Fitting a nanobody to a mixed surface on an HPr protein

A surface that mixes greasy and charged side chains asks two things of a binder: it must cover the nonpolar groups closely, and it must leave the neighboring polar groups with partners or access to water. The target here, the PTS HPr component phosphorylation site from Oscillospiraceae, presents such a surface. All structures and binding outcomes below come from computation, and none has been measured.

Target sequence: MVTEYTAYKIRFTTVKEVQQFIRLANMVGYTIDLKQSHYCVNASSIVGIFALDLENEVIMFVPTEHEKNAEEMFAEFIIK

Starting nanobody: EVQLVESGGGLVQAGGSLRLSCVASGIIIDDDVLAWYRQPPGNERDWVATIYKDKTDYADSVKGRFTVSRDNAKNTLYLQMNSLEPEDTATYYCWDGDYEIWGQGTLVTVSS

Here is the predicted structure of the unmutated complex.
Amino acid sequence: MVTEYTAYKIRFTTVKEVQQFIRLANMVGYTIDLKQSHYCVNASSIVGIFALDLENEVIMFVPTEHEKNAEEMFAEFIIK
Amino acid sequence: EVQLVESGGGLVQAGGSLRLSCVASGIIIDDDVLAWYRQPPGNERDWVATIYKDKTDYADSVKGRFTVSRDNAKNTLYLQMNSLEPEDTATYYCWDGDYEIWGQGTLVTVSS
């Protein structure tokens, strides 16, 4: 079975927002991956996330079967 | 002192319902990421449900049967458990992800 992913652009403005994002990513029933340039990290990893350039946008990948939940749960981080 | 205290557990027959409460003191839970976990006897602690503001997510095994909610005025997190099955037997814990604290747990036993 092939897992399909839906991509969202996200951005963080403060360290507090990054911490809240990590909490949520650890407390939902699906796995979230983040991509920026050549980097791909698991959203539940604080070490992984702080390796990214957090002043710029990041791409969040969510299993498509969970996209509606993710749009609601992570709404405050998603940009158009 | 910062505490989460669960209550409402007990013995119930399969098909029955229980409502668990988790009262927070020493902190205000209003916009925290809150969850219920459960630990079946002799097993690992498993995620059950999460609530953040008015948004929720549930483990597949409880979807449609369990409802997580909160009452900010009472500083309390709830878990309404319906259509209980013997496999729901566990100690249920509340978790505040912002403060990283667990409650003591409340035992739920579902008999066939």
């Amino acid at each position: 079975m092939v897992t399909e992913y839906t991509a969202y652009k996200i951005r963080f403005t403060t360290v507090k927002e990054v911490q809240q994002f990590i909490r949520l990513a650890n407390m939902v029933g699906y796995t979230i991956d983040l991509k920026q340039s050549h980097y791909c990290v698991n959203a539940s990893s604080i070490v992984g996330i702080f390796a990214l350039d957090l002043e710029n946008e990041v791409i969040m990948f969510v299993p498509t079967e969970h996209e509606k939940n993710a749009e609601e749960m992570f709404a405050e981080f998603i940009i158009k | 002192e910062v505490q989460l205290v669960e209550s409402g557990g007990g013995l119930v027959q399969a098909g029955g319902s229980l409502r668990l409460s988790c009262v927070a003191s020493g902190i205000i839970i209003d916009d925290d990421v809150l969850a219920w976990y459960r630990q079946p006897p002799g097993n690992e602690r498993d995620w059950v449900a999460t609530i953040y503001k008015d948004k929720t997510d549930y483990a597949d095994s409880v979807k449609g049967r369990f409802t997580v909610s909160r009452d900010n005025a009472k500083n309390t997190l709830y878990l309404q458990m319906n259509s209980l099955e013997p496999e729901d037997t566990a100690t249920y814990y509340c978790w505040d992800g912002d403060y990283e604290i667990w409650g003591q747990g409340t035992l739920v036993t579902v008999s066939s």

Residues are numbered sequentially along each chain, without an antibody numbering scheme. On the target, one helical stretch supplies Q20, R23, L24 and M27, a loop supplies V28, G29 and Y30, and another helical stretch supplies N69, E72, M73 and E76. Each design is compared with the parent sequence, the best one found up to that point.

The first design combines T50->Q in CDR2 with G97->I in CDR3. T50 lies against target M27 and hydrogen-bonds to its backbone, while the backbone of G97 bonds to target R23. Predicted affinity is far lower, and no reliable binding pose emerges. Both replacements are larger, so either could crowd the helix.

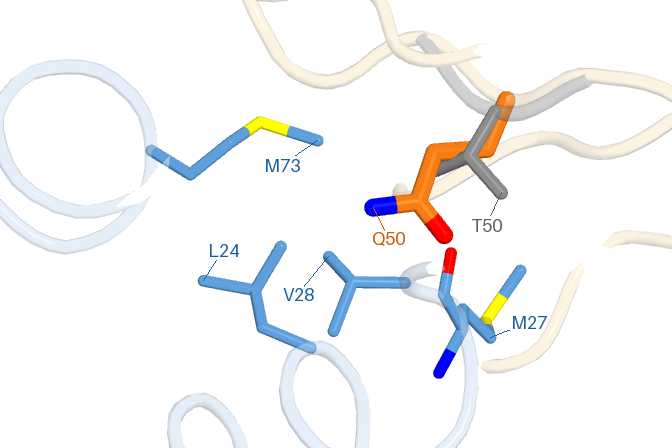
T50->Q overlaid on the parent pose near target L24, M27 and V28, with the old side chain gray, the new one orange and target residues blue. In every panel, a dashed line is a polar contact in that particular model; only those that persist from model to model count as bonds in the text.

D57->E lengthens a CDR2 residue that hydrogen-bonds to the backbone of target G29 and rests against N69. The modelled affinity is much lower, with no dependable pose. Since the charge is unchanged, the extra methylene probably misplaces the carboxylate.

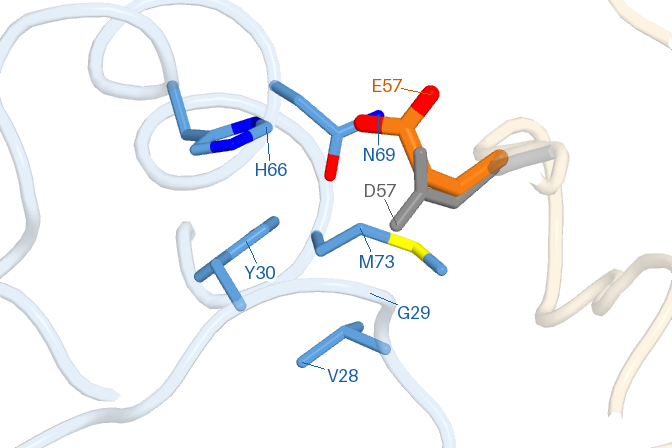
D57->E overlaid on the parent pose near target G29, Y30 and N69.

Next come D31->S and G97->Y. D31, in CDR1, only grazes target Q20, and G97 makes its backbone bond to target R23. The model cannot place this design with confidence, and predicted affinity is far lower. A ring may not fit where glycine sat, although the serine could also contribute.

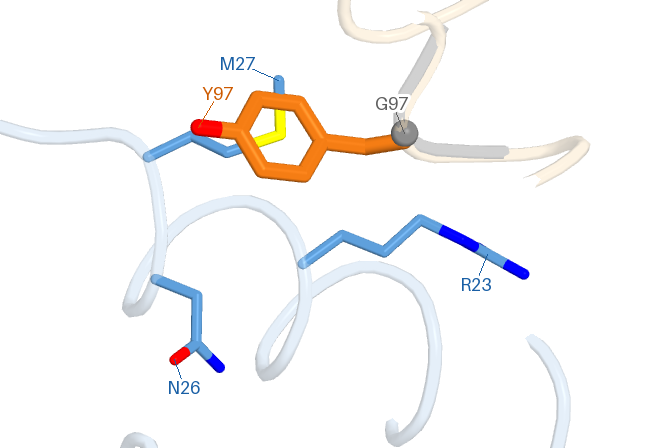
G97->Y overlaid on the parent pose beside target R23, N26 and M27.

D57->L puts a nonpolar group of similar size in place of the aspartate that meets target G29 and N69. Computed affinity is again much lower and the pose uncertain. A leucine side chain cannot hydrogen-bond, which would leave the loop backbone without its partner.

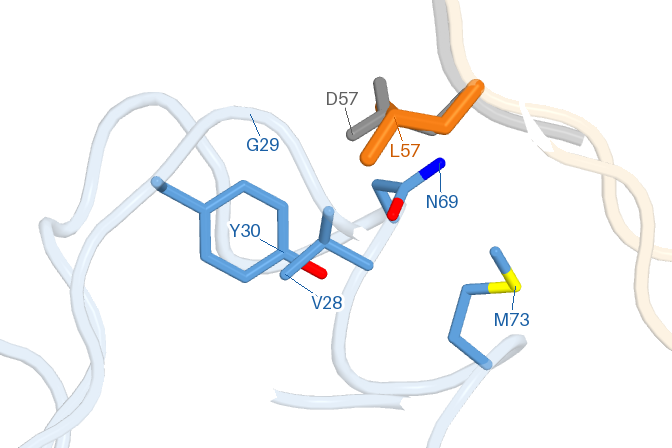
D57->L overlaid on the parent pose near target V28, G29 and N69.

A35->N changes a CDR1 residue that brushes target M27, and the accompanying K53->R changes the CDR2 lysine that forms a salt bridge with target E76. The pair gives far lower predicted affinity and no settled pose. Arginine retains the charge, so burying a larger, polar residue at 35 is a plausible cause, but neither substitution is tested alone.

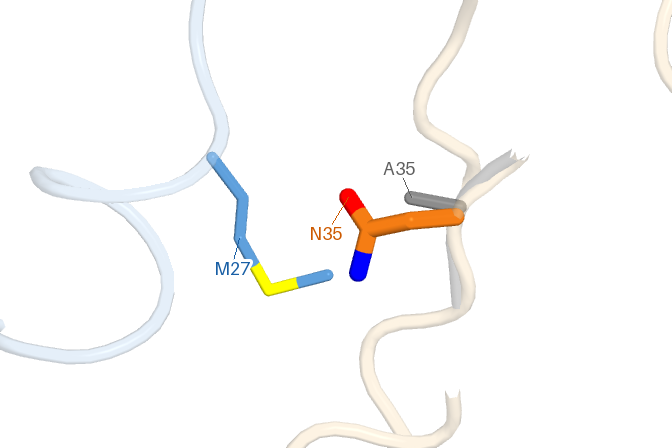
A35->N overlaid on the parent pose near target M27.

K55->Y replaces a flexible CDR2 side chain lying along target E72 and M73. Expected affinity is much lower, and the placement is unreliable. A rigid ring may be unable to follow the helix surface as lysine does.

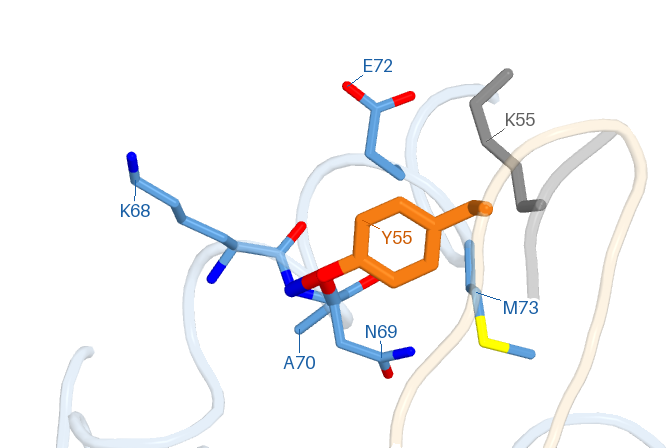
K55->Y beside target N69, E72 and M73.

Another design joins D57->E with G97->L, altering the residues that bond to target G29 and R23, respectively. Predicted affinity is far lower, with no trustworthy pose. Glutamate alone has this effect, so the result says little about the leucine.

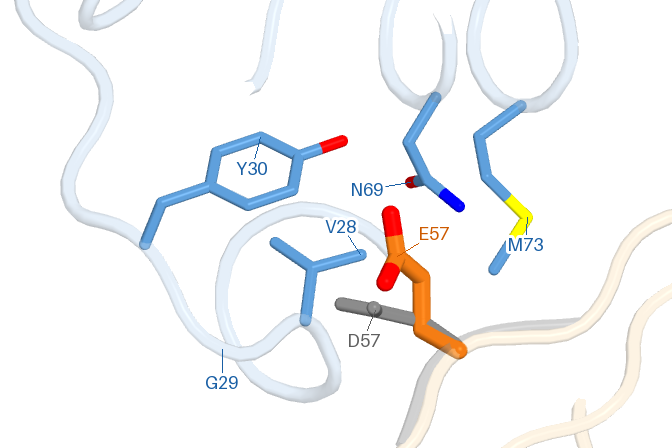
D57->E overlaid on the parent pose near target V28, G29 and N69.

Y52->W enlarges a CDR2 ring that touches target Q20, L24, M73 and E76 and hydrogen-bonds to E76. The complex becomes uncertain, and its modelled affinity is much lower. Tryptophan can donate a hydrogen bond, but its broader ring probably fits poorly between the two helices.

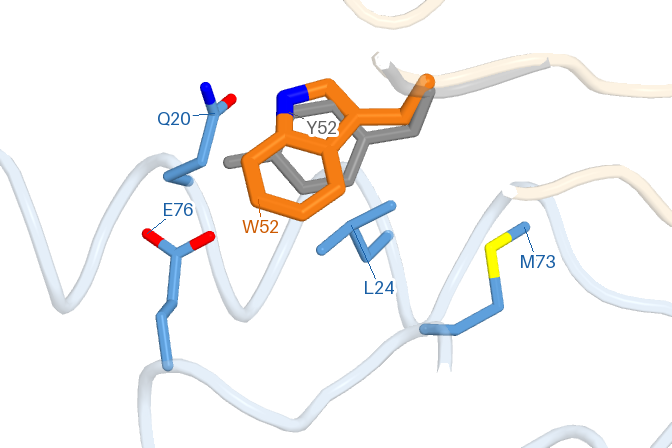
Y52->W overlaid on the parent pose among target Q20, L24, M73 and E76.

With K55->F, the lysine against target E72 and M73 becomes a purely nonpolar ring. This too leaves predicted affinity far lower and the pose unresolved. The agreement with tyrosine suggests that the ring itself is the difficulty.

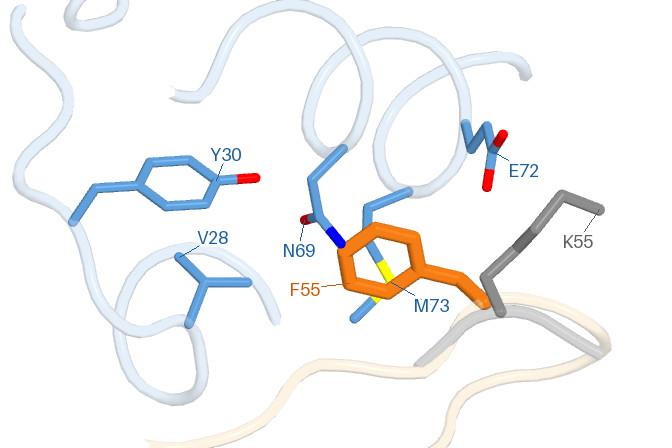
K55->F overlaid on the parent pose near target N69, E72 and M73.

T56->I in CDR2 is paired with W95->F in CDR3. The backbone of T56 bonds to target N69, and W95 leans on target M27. Predicted affinity is higher, and this design becomes the parent sequence. Both contacts persist, and framework residue W47 gains a hydrogen bond to the backbone of target M27. The smaller ring may let the nanobody settle closer, or isoleucine may offer a better nonpolar surface; their contributions cannot be separated.

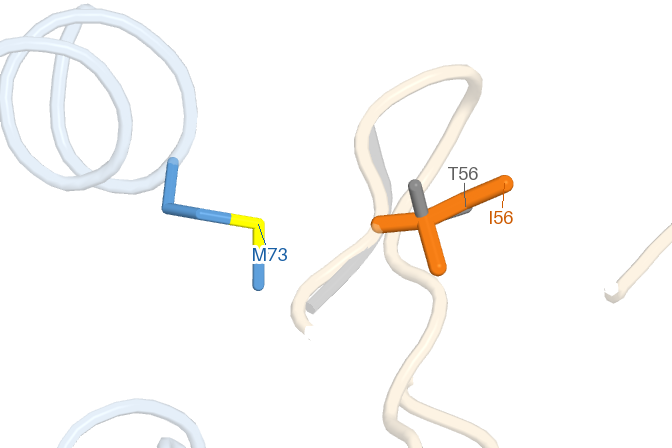
T56->I near target M73.

Y52->H shrinks the ring that spans target Q20, L24, M73 and E76. Computed affinity is about the same, so the parent keeps tyrosine. Histidine still touches L24 and bonds to E76. Elsewhere, binder D31 and D98 gain bonds to target Q20 and K53 settles against E76, while D98 loses its hold on target R23. These gains and losses apparently balance.

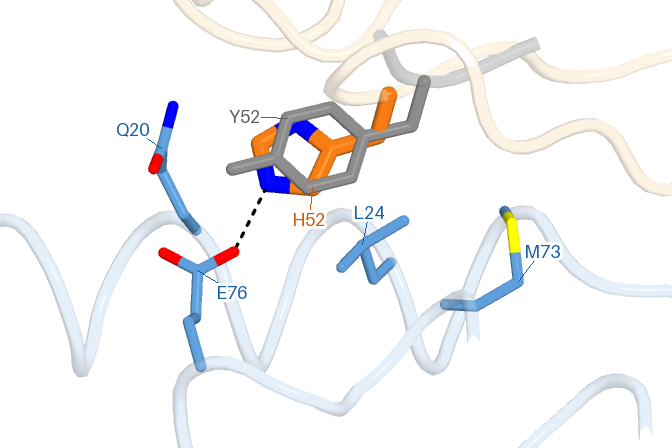
Y52->H among target Q20, L24, M73 and E76.

V33->W introduces a large ring in CDR1, where valine nestles against target R23, L24 and M27. Much lower affinity is predicted, without a credible pose. The space against the helix is probably too small for it.

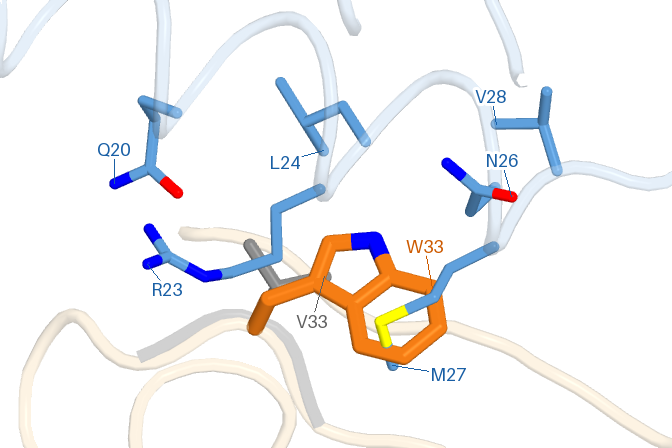
V33->W overlaid on the parent pose against target R23, L24 and M27.

Y52->L exchanges the ring that covers target L24 and bonds to E76 for an aliphatic side chain. Predicted affinity is far lower, and the pose is doubtful. Taken with histidine and tryptophan, this suggests that the position needs a modestly sized ring able to bond to the glutamate.

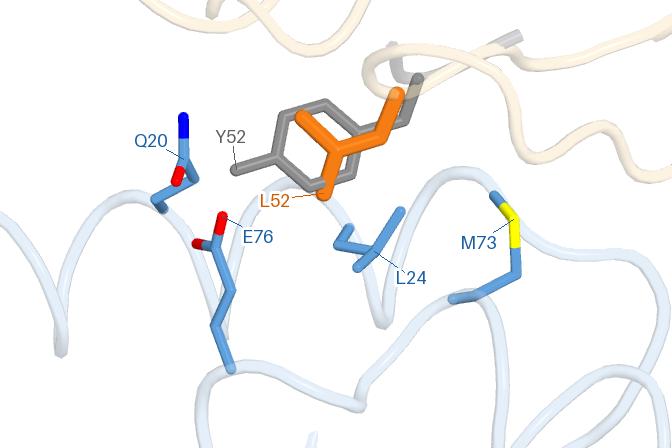
Y52->L among target Q20, L24, M73 and E76.

L34->M alters a CDR1 residue in only faint contact with target M27. Modelled affinity is essentially unchanged, and the substitution is not kept. Methionine is just as remote, so the position likely contributes little directly.

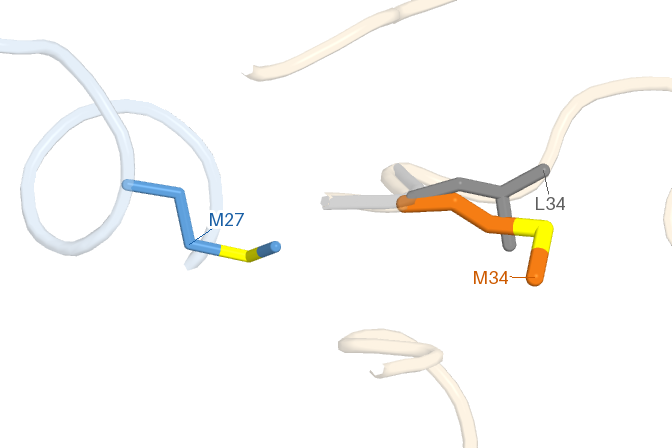
L34->M near target M27.

T50->I replaces the threonine that both touches target M27 and bonds to its backbone. The prediction is for far lower affinity, with no well-defined pose. Isoleucine keeps the branching but adds bulk and lacks the hydroxyl, so a small polar side chain seems to matter here.

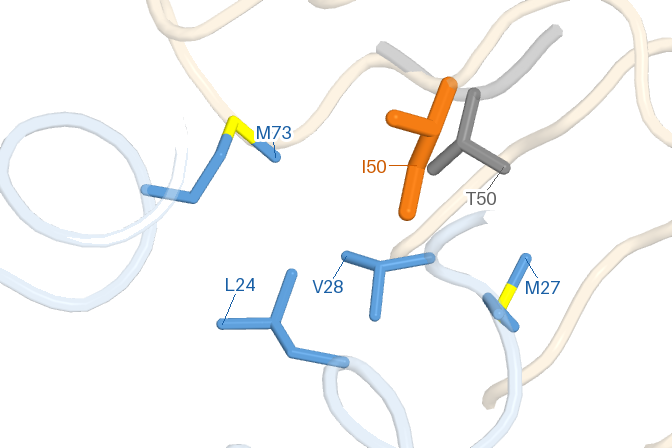
T50->I overlaid on the parent pose near target L24, M27 and V28.

V33->I adds one carbon to the valine facing target R23, L24 and M27. Predicted affinity is higher, and the substitution enters the parent sequence. Isoleucine keeps those contacts and also reaches Q20. Binder D98 gains a hydrogen bond to Q20 and no longer lies against R23, though their salt bridge remains. The extra carbon probably fills a gap that tryptophan would overfill.

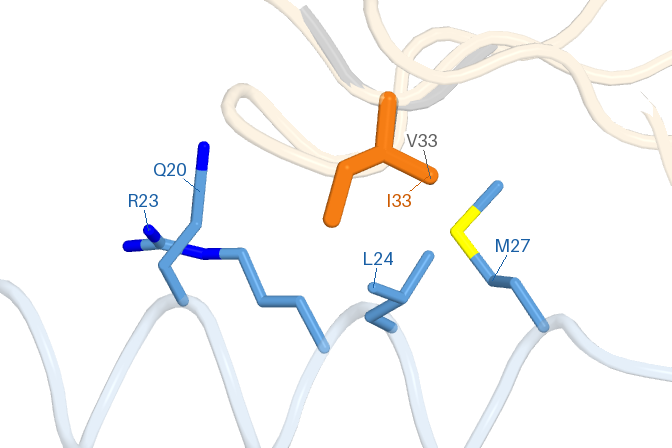
V33->I against target Q20, R23, L24 and M27.

D98->N removes the charge from the CDR3 residue that bonds to target Q20 and pairs with R23. The computed affinity is higher, so asparagine is carried forward. The Q20 bond survives and the salt bridge disappears. The contacts alone do not explain the gain, but a neutral amide may cost less to pull away from water than a carboxylate.

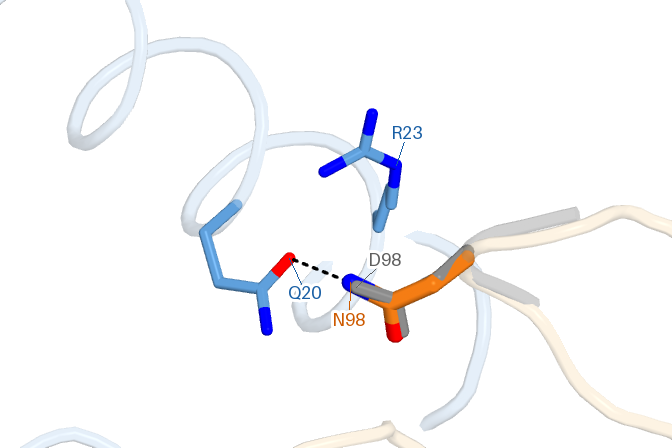
D98->N beside target Q20 and R23.

D57->N makes the same exchange at the aspartate contacting target G29 and N69. Here predicted affinity is lower, and the parent sequence stands. Asparagine still touches N69, but its bond moves to the backbone of V28. Binder T50 and Y52 gain contact with target M73, and Y52 bonds to Q20, evidently without compensating. Together with glutamate and leucine, this suggests that the loop favors both the length and the carboxylate of aspartate.

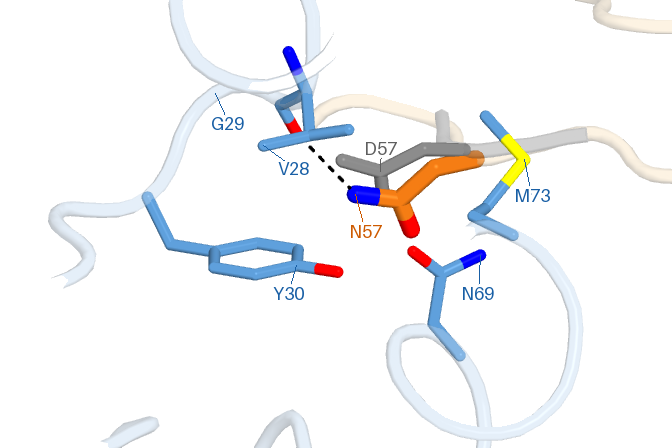
D57->N beside target V28, G29 and N69.

K55->A and F95->L trim the side chains resting on target E72 and M73 and on target M27, respectively. Expected affinity hardly moves, and neither is retained. The smaller residues keep the same partners, and binder Y52 gains a bond to target Q20. Neither the lysine charge nor the ring appears essential, although opposing effects could cancel.

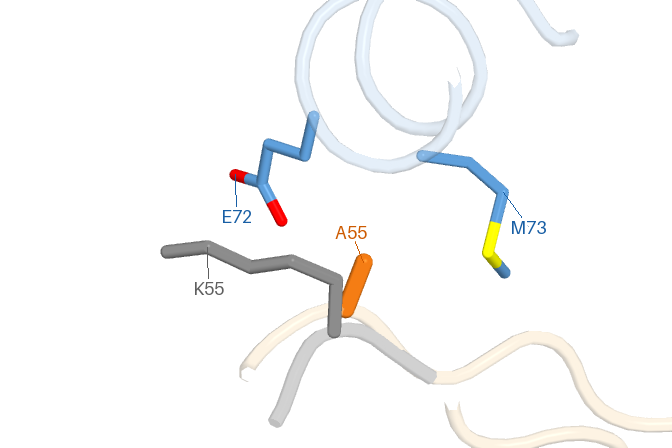
K55->A beside target E72 and M73.

The best design overall carries V33->I, T56->I, W95->F and D98->N. Its modelled interface is confident, and its predicted affinity is far higher than that of the starting nanobody.

Final sequence: EVQLVESGGGLVQAGGSLRLSCVASGIIIDDDILAWYRQPPGNERDWVATIYKDKIDYADSVKGRFTVSRDNAKNTLYLQMNSLEPEDTATYYCFDGNYEIWGQGTLVTVSS

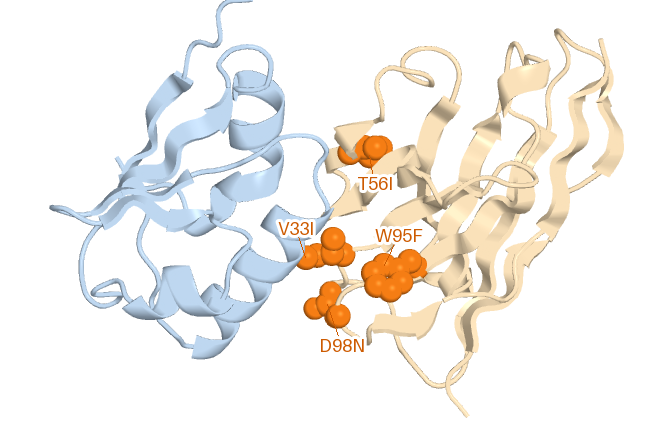
The final complex, with the target pale blue, the binder pale orange and the side chains that differ from the start as orange spheres.

The predictions favor close, moderately sized nonpolar cover for target L24 and M27: isoleucine at binder position 33 and phenylalanine at 95, the latter supported only together with isoleucine at 56. Binder W47 covers target V28 and G29. Around this core, they favor precisely placed polar groups: threonine at 50 for the M27 backbone, aspartate at 57 for the G29 backbone, tyrosine or histidine at 52 for E76, and asparagine at 98 for Q20. Binder K53 retains its salt bridge to target E76, although its importance is not isolated.

The predictions disfavor tryptophan at binder positions 33 and 52, leucine at 52, aromatic rings at 55, isoleucine at 50, and every replacement tried at 57. Glycine is the cautious choice at 97, since larger residues there appear only in paired substitutions with far lower predicted affinity. On this surface, the models favor small adjustments of fit over large additions of bulk.